# Reading an antibody interface with a START-like domain, swap by swap

The target is a START-like domain-containing protein from Bacteroidota: MKKSKIKIEYPLNNASLTILWNSIGTQYGLSEWFADEVTVDDTTYTFRWDDWEQEARLLHLRQNSYIRFQWEEDKGTDAYFEIKIVTSELTRELVLQVTDYAGPEEGDEVILLWNKSVEKLRRLTGM

The starting binder is an antibody Fv: VH: EVQLVQSGAEVKKPGASVKVSCKASGYTFTDYWMHWVRQAPGQGLEWIGGIDPKDGETKYRQKFQGRVTMTADTSTSTVYMELSSLRSEDTAVYYCARAGDKIGGVTSNFLLAVWGQGTLVTVSS VL: DVQVTQSPSSLSASVGDRVTITCRSSQSLFVNIRRKALSWYLHKPGKAPQLLIYEASKRASGVPDRFSGSGSGTDFTLTISSLQPEDFATYYCMQHLQSTVTFGQGTKVEIK

Computed backbone of the complex, before any changes:
Amino acid sequence: MKKSKIKIEYPLNNASLTILWNSIGTQYGLSEWFADEVTVDDTTYTFRWDDWEQEARLLHLRQNSYIRFQWEEDKGTDAYFEIKIVTSELTRELVLQVTDYAGPEEGDEVILLWNKSVEKLRRLTGM
Amino acid sequence: EVQLVQSGAEVKKPGASVKVSCKASGYTFTDYWMHWVRQAPGQGLEWIGGIDPKDGETKYRQKFQGRVTMTADTSTSTVYMELSSLRSEDTAVYYCARAGDKIGGVTSNFLLAVWGQGTLVTVSS
Amino acid sequence: DVQVTQSPSSLSASVGDRVTITCRSSQSLFVNIRRKALSWYLHKPGKAPQLLIYEASKRASGVPDRFSGSGSGTDFTLTISSLQPEDFATYYCMQHLQSTVTFGQGTKVEIK
Repeated sequence: MKKSKIKIEYPLNNASLTILWNSIGTQYGLSEWFADEVTVDDTTYTFRWDDWEQEARLLHLRQNSYIRFQWEEDKGTDAYFEIKIVTSELTRELVLQVTDYAGPEEGDEVILLWNKSVEKLRRLTGM
Repeated sequence: EVQLVQSGAEVKKPGASVKVSCKASGYTFTDYWMHWVRQAPGQGLEWIGGIDPKDGETKYRQKFQGRVTMTADTSTSTVYMELSSLRSEDTAVYYCARAGDKIGGVTSNFLLAVWGQGTLVTVSS
Repeated sequence: DVQVTQSPSSLSASVGDRVTITCRSSQSLFVNIRRKALSWYLHKPGKAPQLLIYEASKRASGVPDRFSGSGSGTDFTLTISSLQPEDFATYYCMQHLQSTVTFGQGTKVEIK
């Protein structure tokens, strides 16, 4: 099944770049909102939710900017997921941009899962 | 050739305890959770709980909390389930079941992929 | 706890028939990692249960093509496209969300 790109933007209120980067760009930060547990071996990240473990490869990381992964099951395809911090030119507030890929019938569920995870991030950080 | 071989049938009186074993072979014992499921006569399948042999972490269905103990012996690649304070409604076939292999970098520790042959436990006065 | 309910409780069918069994969950079984925490099992008296379908739609190793699964969220279906003599058994759906396991009550498929 071919996956299609999904882009989601989350405007943040009174966000701190340092806090936000520590949340999205580190093993411990991701384990606070994105997954229940994160372990890292070199460039292989293992994310756990409940009784599930899922491996991803770190593709790129640019400090204070973005982190990009590819799920192991997507190896050999163009699919990836990315969490990126940008500044809105209109509001001058920080915006969290998520890029992900979803199969033909998964798009709404993937968006709902990201909304739920980012809501947790907002509550934890006050953004 | 993954195999799970369980201990033989048991007959117990109400109030007693039973300890059922499940010996694993054909894979790395400590890499997979092991679960226990039972089926009483005329009833469906019922999950009891599971254990991670690597560190002894357990999860029990709330109904069995306080009456069940699961242990793992890595030297013999064997998991044990002990059920205490037996009642007639505990009469059932008890199965062990191992978690599934990793596929595409994904593992579910509570997917019940490989099953033992079952052990009949009869509780009667 | 998450409840799963199967329909029908039993059915009678002939070899070659198409059989459909449904499983409905009291809440979504979509896991935070885009996984579906639903599997299907076949069980015959005197034998061990056998995993047929995992993640709602993926066939376990060695399971024939006539078995297929579908669904997401709360509504799931197991289909046997052409029933064979060895397929007369009881079928269970199973959820495993939040590190708990719940089986449906079972669907007995009997020879007509």

Binder residues carry H: (heavy) or L: (light), and target residues have no prefix. Numbering is sequential along each chain. All structures and outcomes here are computed, and none has been tested experimentally.

The site is an acidic stretch from Asp50 to Glu55, with Trp52 in the middle and Trp49, Glu73 and the Glu106 to Ser117 helix nearby. CDR-H3 hydrogen-bonds along that stretch's backbone, while CDR-L1 reaches both tryptophans and the helix.

## Step 1: H:Phe110 to Trp, L:Asn32 to Phe

With these swaps in place, predicted binding falls sharply. L:Asn32 touches only Trp49, whereas Phe also reaches Phe34, Leu113 and Trp114. H:Trp110 stays against Asp51. However, CDR-H3 loses backbone hydrogen bonds to Glu53 and Glu73, which may outweigh the added packing. The starting design remains the current lead.

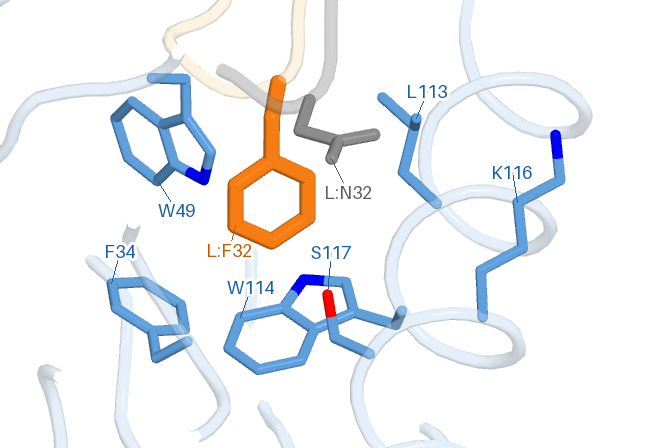
L:Asn32 to Phe (old side chain gray, new orange), with target residues including Phe34, Trp49, Leu113 and Trp114 in blue. Here and below, any dashes link polar atoms that lie close in one sampled model; a bond that most other predictions lack is treated as absent in the text.

## Step 2: L:Arg35 to Tyr

Introducing this tyrosine greatly lowers predicted affinity. Arginine lies against Trp52, hydrogen-bonds to Gln54 and forms a salt bridge with Glu73. Tyrosine keeps only the Trp52 contact, suggesting that a neutral ring cannot replace arginine's charged, hydrogen-bonding tip.

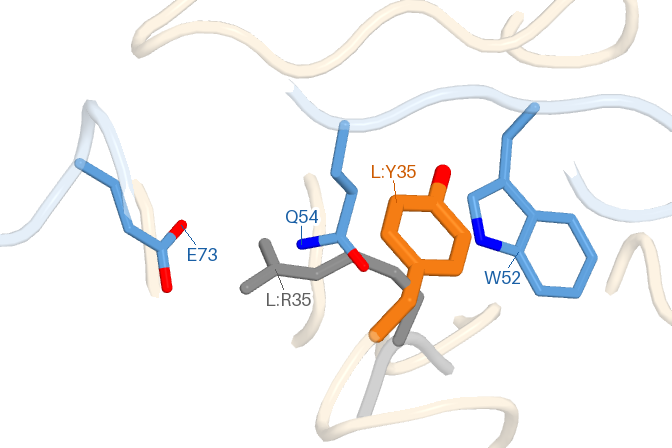
L:Arg35 to Tyr beside Trp52, Gln54 and Glu73.

## Step 3: H:Gly104 to Asp

The modelled interface with this aspartate is better than the current lead's. The backbone hydrogen bond to Glu73 survives, and the residue now also rests against that glutamate. The added packing may be enough to offset bringing two acids together. This variant becomes the current lead.

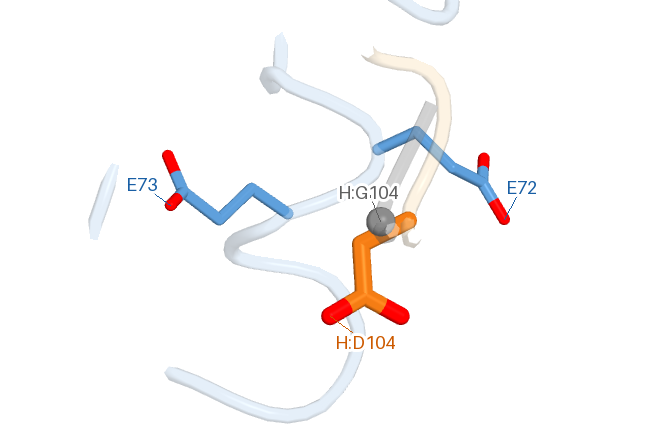
H:Gly104 to Asp beside Glu72 and Glu73.

## Step 4: H:Val106 to Leu, L:Asn32 to Pro

This variant is predicted to associate far less readily than the current lead. Leucine keeps valine's contacts with Trp52 and Gln54, and proline still meets Trp49. Elsewhere, H:Lys102 loses packing against Glu55, L:Arg35 loses it against Trp52, and H:Ser108 gives up its Asp51 hydrogen bond. Extra bulk or a stiffer backbone may be shifting the loops.

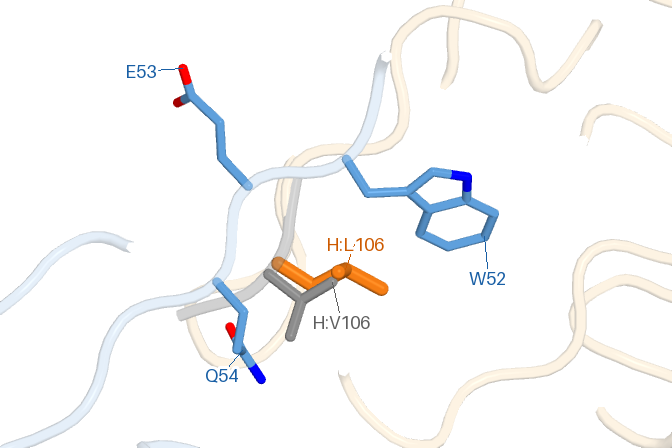
H:Val106 to Leu beside Trp52, Glu53 and Gln54.

## Step 5: H:Asp104 to Leu, L:Ser99 to Asp

With this pair, computed binding drops steeply. Leucine only grazes Glu73, losing aspartate's packing and backbone hydrogen bond. L:Ser99 has little contact with the target, but its replacement puts a negative charge near Asp51. Either change could be responsible.

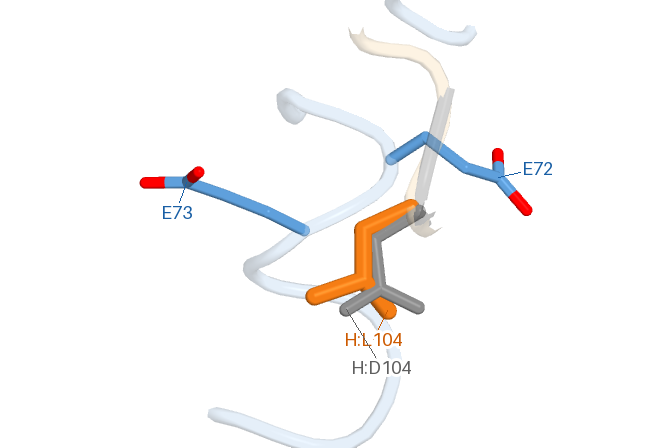
H:Asp104 to Leu beside Glu72 and Glu73.

## Step 6: H:Lys102 to Tyr, L:Lys36 to Thr

Making these swaps cuts expected affinity severely. In the current lead, H:Lys102 forms a salt bridge with Glu55, and L:Lys36 with Glu106. Removing both charges plausibly hurts on an acidic surface, but the variant cannot be placed reliably, so its contacts are unknown.

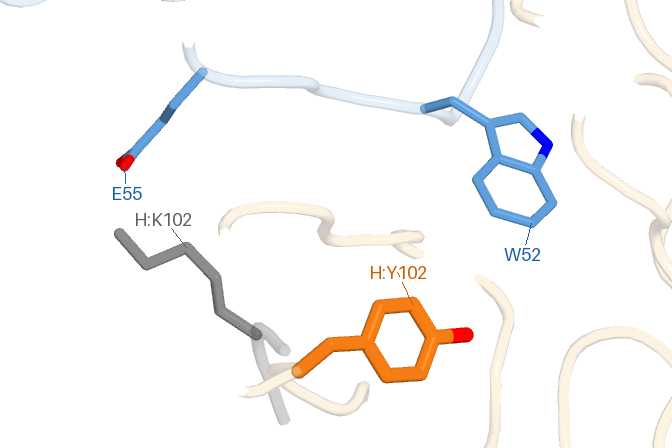
H:Lys102 to Tyr, shown with Trp52 and Glu55.

## Step 7: H:Thr107 to Leu, L:Glu55 to Arg

The predicted interface for this pair is about as good as the current lead's. Leucine retains the backbone hydrogen bond to Glu53 and adds packing there. L:Arg55 keeps the Trp52 contact and gains a salt bridge with Glu73. The contacts don't explain why these additions bring no benefit, and neither swap is kept.

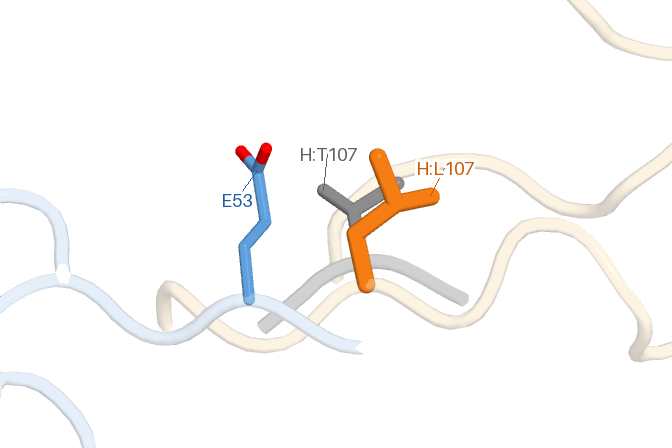
H:Thr107 to Leu beside Glu53.

## Step 8: H:Gly105 to Lys, L:Arg34 to Asn

This variant is expected to bind far less readily. In the current lead, H:Gly105 pairs with the Glu55 backbone, while L:Arg34 forms a salt bridge with Asp100 and touches Val110. Lysine may crowd its loop, and asparagine lacks arginine's charge and reach, but the variant has no dependable bound structure to check either idea against.

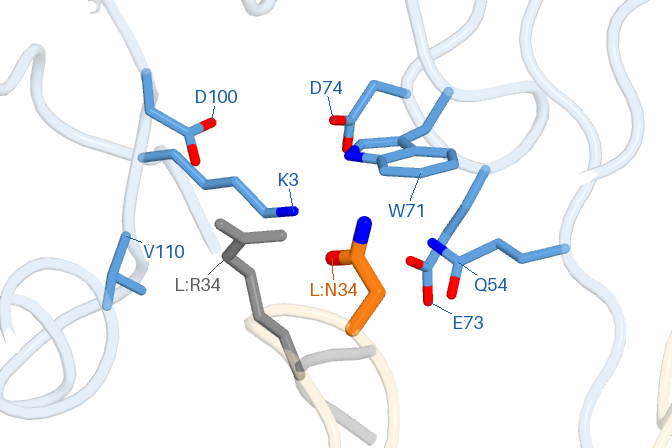
L:Arg34 to Asn, overlaid on the earlier design's pose, with Lys3, Asp74, Asp100 and Val110.

## Step 9: L:Val31 to Ala, L:Ile33 to Met

With both swaps in place, predicted binding rises. L:Ala31, like the valine, only brushes the target, and methionine keeps isoleucine's contacts with Trp49 and Trp52. L:Ser99 gains a backbone hydrogen bond to Asp51. Flexible, unbranched methionine may fit the rings better, though the contacts say little about which swap helps. Both join the current lead.

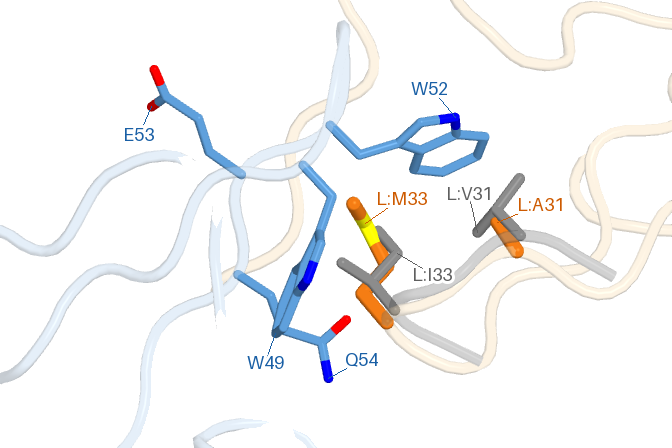
L:Ile33 to Met and L:Val31 to Ala, with Trp49, Trp52, Glu53 and Gln54.

## Step 10: H:Thr107 to Asp, L:Phe30 to Ile

Introducing this pair strongly reduces modelled affinity. L:Phe30 spans Glu106, Glu109, Val110 and Leu113 on the helix, while the smaller isoleucine reaches only Glu109. H:Asp107 keeps the backbone bond to Glu53 but sets its negative charge beside that acid. Lost packing and repulsion could both contribute.

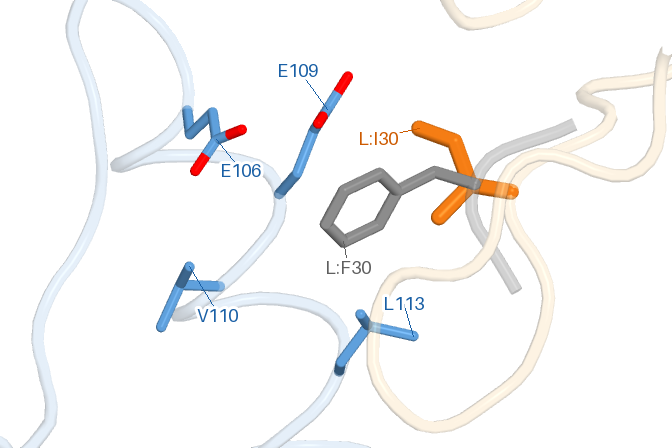
L:Phe30 to Ile beside Glu106, Glu109, Val110 and Leu113.

## Step 11: H:Glu57 to Lys, H:Asn109 to Phe

The computed interface with these swaps improves on the current lead's. H:Glu57 has no stable target contact, whereas lysine forms a salt bridge with Asp50. H:Phe109 preserves asparagine's backbone bond to Asp51 and adds packing against Arg48 and Asp50 through Glu53. L:Asn32 and L:Gln98 also gain hydrogen bonds to Asp51, as L:Ser99 loses its own. Charge matching and wider coverage may both help, and both swaps carry forward.

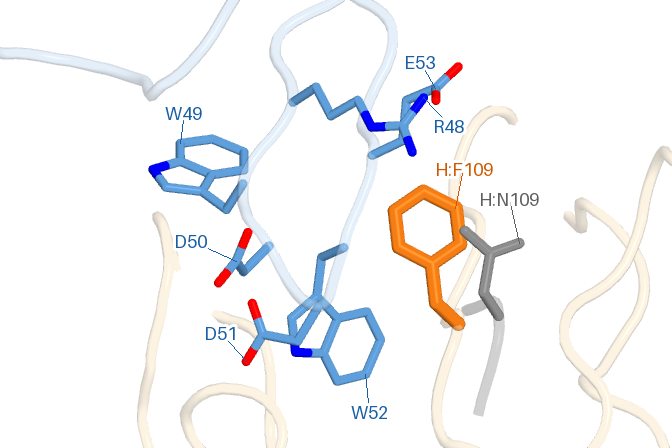
H:Asn109 to Phe beside target residues Arg48 through Glu53.

## Step 12: L:Met33 to Gln, L:Gln98 to Gly

This variant is predicted to associate about as readily as the current lead. By now L:Met33 sits among Phe34, Trp49, Trp71 and Trp114, and the similarly sized glutamine keeps all but Trp114. L:Gly98 retains the backbone hydrogen bond to Asp51, suggesting that it needs no side chain. Neither swap is adopted.

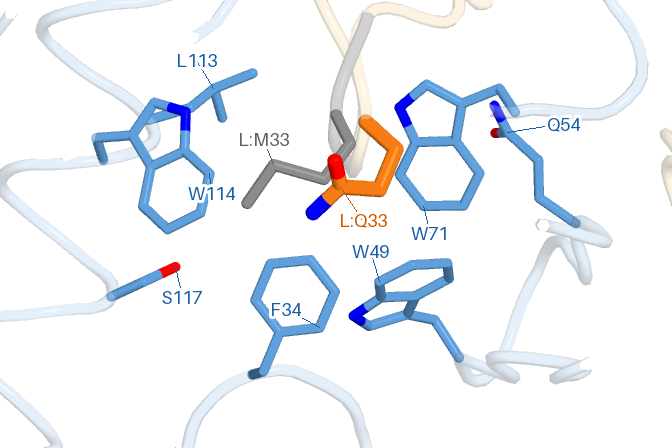
L:Met33 to Gln with Phe34, Trp49, Trp71 and Trp114.

## Step 13: L:Phe30 to Met

With this methionine in place, predicted binding stays roughly level. It loses Val110 but still covers Glu106, Glu109 and Leu113, so reach along the helix seems to matter more than aromaticity. The current lead keeps phenylalanine.

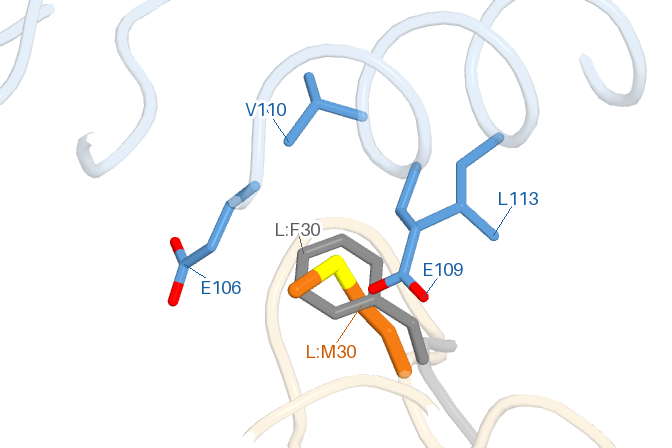
L:Phe30 to Met beside Glu106, Glu109, Val110 and Leu113.

## Step 14: H:Gly105 to Leu, L:Arg35 to Lys

Introducing these swaps lowers expected affinity by a wide margin. Leucine touches Glu72 but loses glycine's backbone bond to Glu55. H:Lys102 also lets go of Glu55, and H:Asp104 loses its backbone bond to Glu73. L:Lys35 keeps Trp52 and the Glu73 salt bridge but misses Gln54. Either loop could account for the drop.

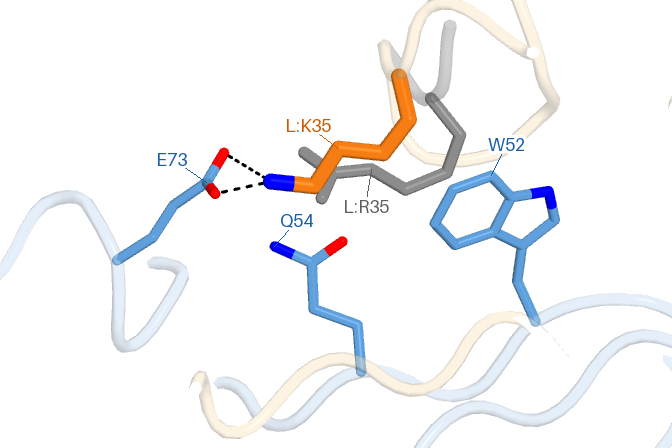
L:Arg35 to Lys beside Trp52, Gln54 and Glu73.

## Step 15: H:Gly105 to Tyr, L:Ser99 to Asn

The modelled interface for this pair is far worse than the current lead's. Tyrosine keeps the Glu55 backbone bond and leans on Glu55 and Glu72, while asparagine turns serine's glancing contact with Asp50 into packing and a hydrogen bond. But H:Asp104 loses its backbone bond to Glu73, their charges sit close together, and H:Lys102 loses packing against Glu55. The bulky ring may be displacing its neighbours.

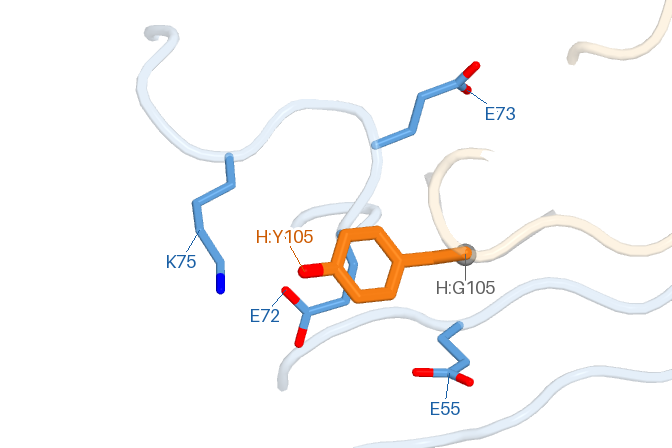
H:Gly105 to Tyr beside Glu55, Glu72, Glu73 and Lys75.

## The final design and what this target wants

The best design comes from step 11 and is predicted to bind far better than the start. It carries H:Glu57 to Lys, H:Gly104 to Asp, H:Asn109 to Phe, L:Val31 to Ala and L:Ile33 to Met.

Its sequence is: VH: EVQLVQSGAEVKKPGASVKVSCKASGYTFTDYWMHWVRQAPGQGLEWIGGIDPKDGKTKYRQKFQGRVTMTADTSTSTVYMELSSLRSEDTAVYYCARAGDKIDGVTSFFLLAVWGQGTLVTVSS VL: DVQVTQSPSSLSASVGDRVTITCRSSQSLFANMRRKALSWYLHKPGKAPQLLIYEASKRASGVPDRFSGSGSGTDFTLTISSLQPEDFATYYCMQHLQSTVTFGQGTKVEIK

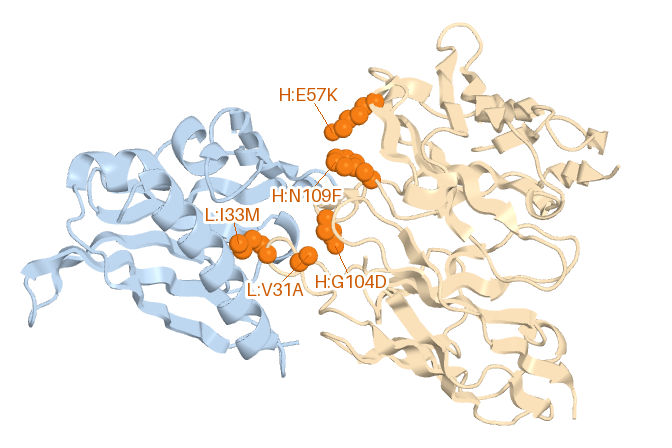
The final complex, with the target pale blue, the binder pale orange and side chains that differ from the start as orange spheres.

The predictions favor a CDR-H3 that keeps its backbone pairing: H:Asp104 with Glu73, H:Gly105 with Glu55, H:Thr107 with Glu53 and H:Phe109 with Asp51. Glycine looks safest at H:105, since every replacement fares much worse, although each comes with a second swap.

They also favor positive side chains facing the target's acids. L:Arg35 is the clearest case, engaging Trp52, Gln54 and Glu73 at once. Support for H:Lys57, H:Lys102, L:Arg34 and L:Lys36 comes from paired swaps, and an extra salt bridge does not always help.

For packing, the preferred design has an aromatic ring at H:109, a far-reaching hydrophobic side chain such as Phe or Met at L:30, and a flexible one such as Met or Gln at L:33. The predictions argue against acids at L:99 or H:107, removal of existing salt bridges, and bulk that gains contacts at the expense of CDR-H3's backbone hydrogen bonds.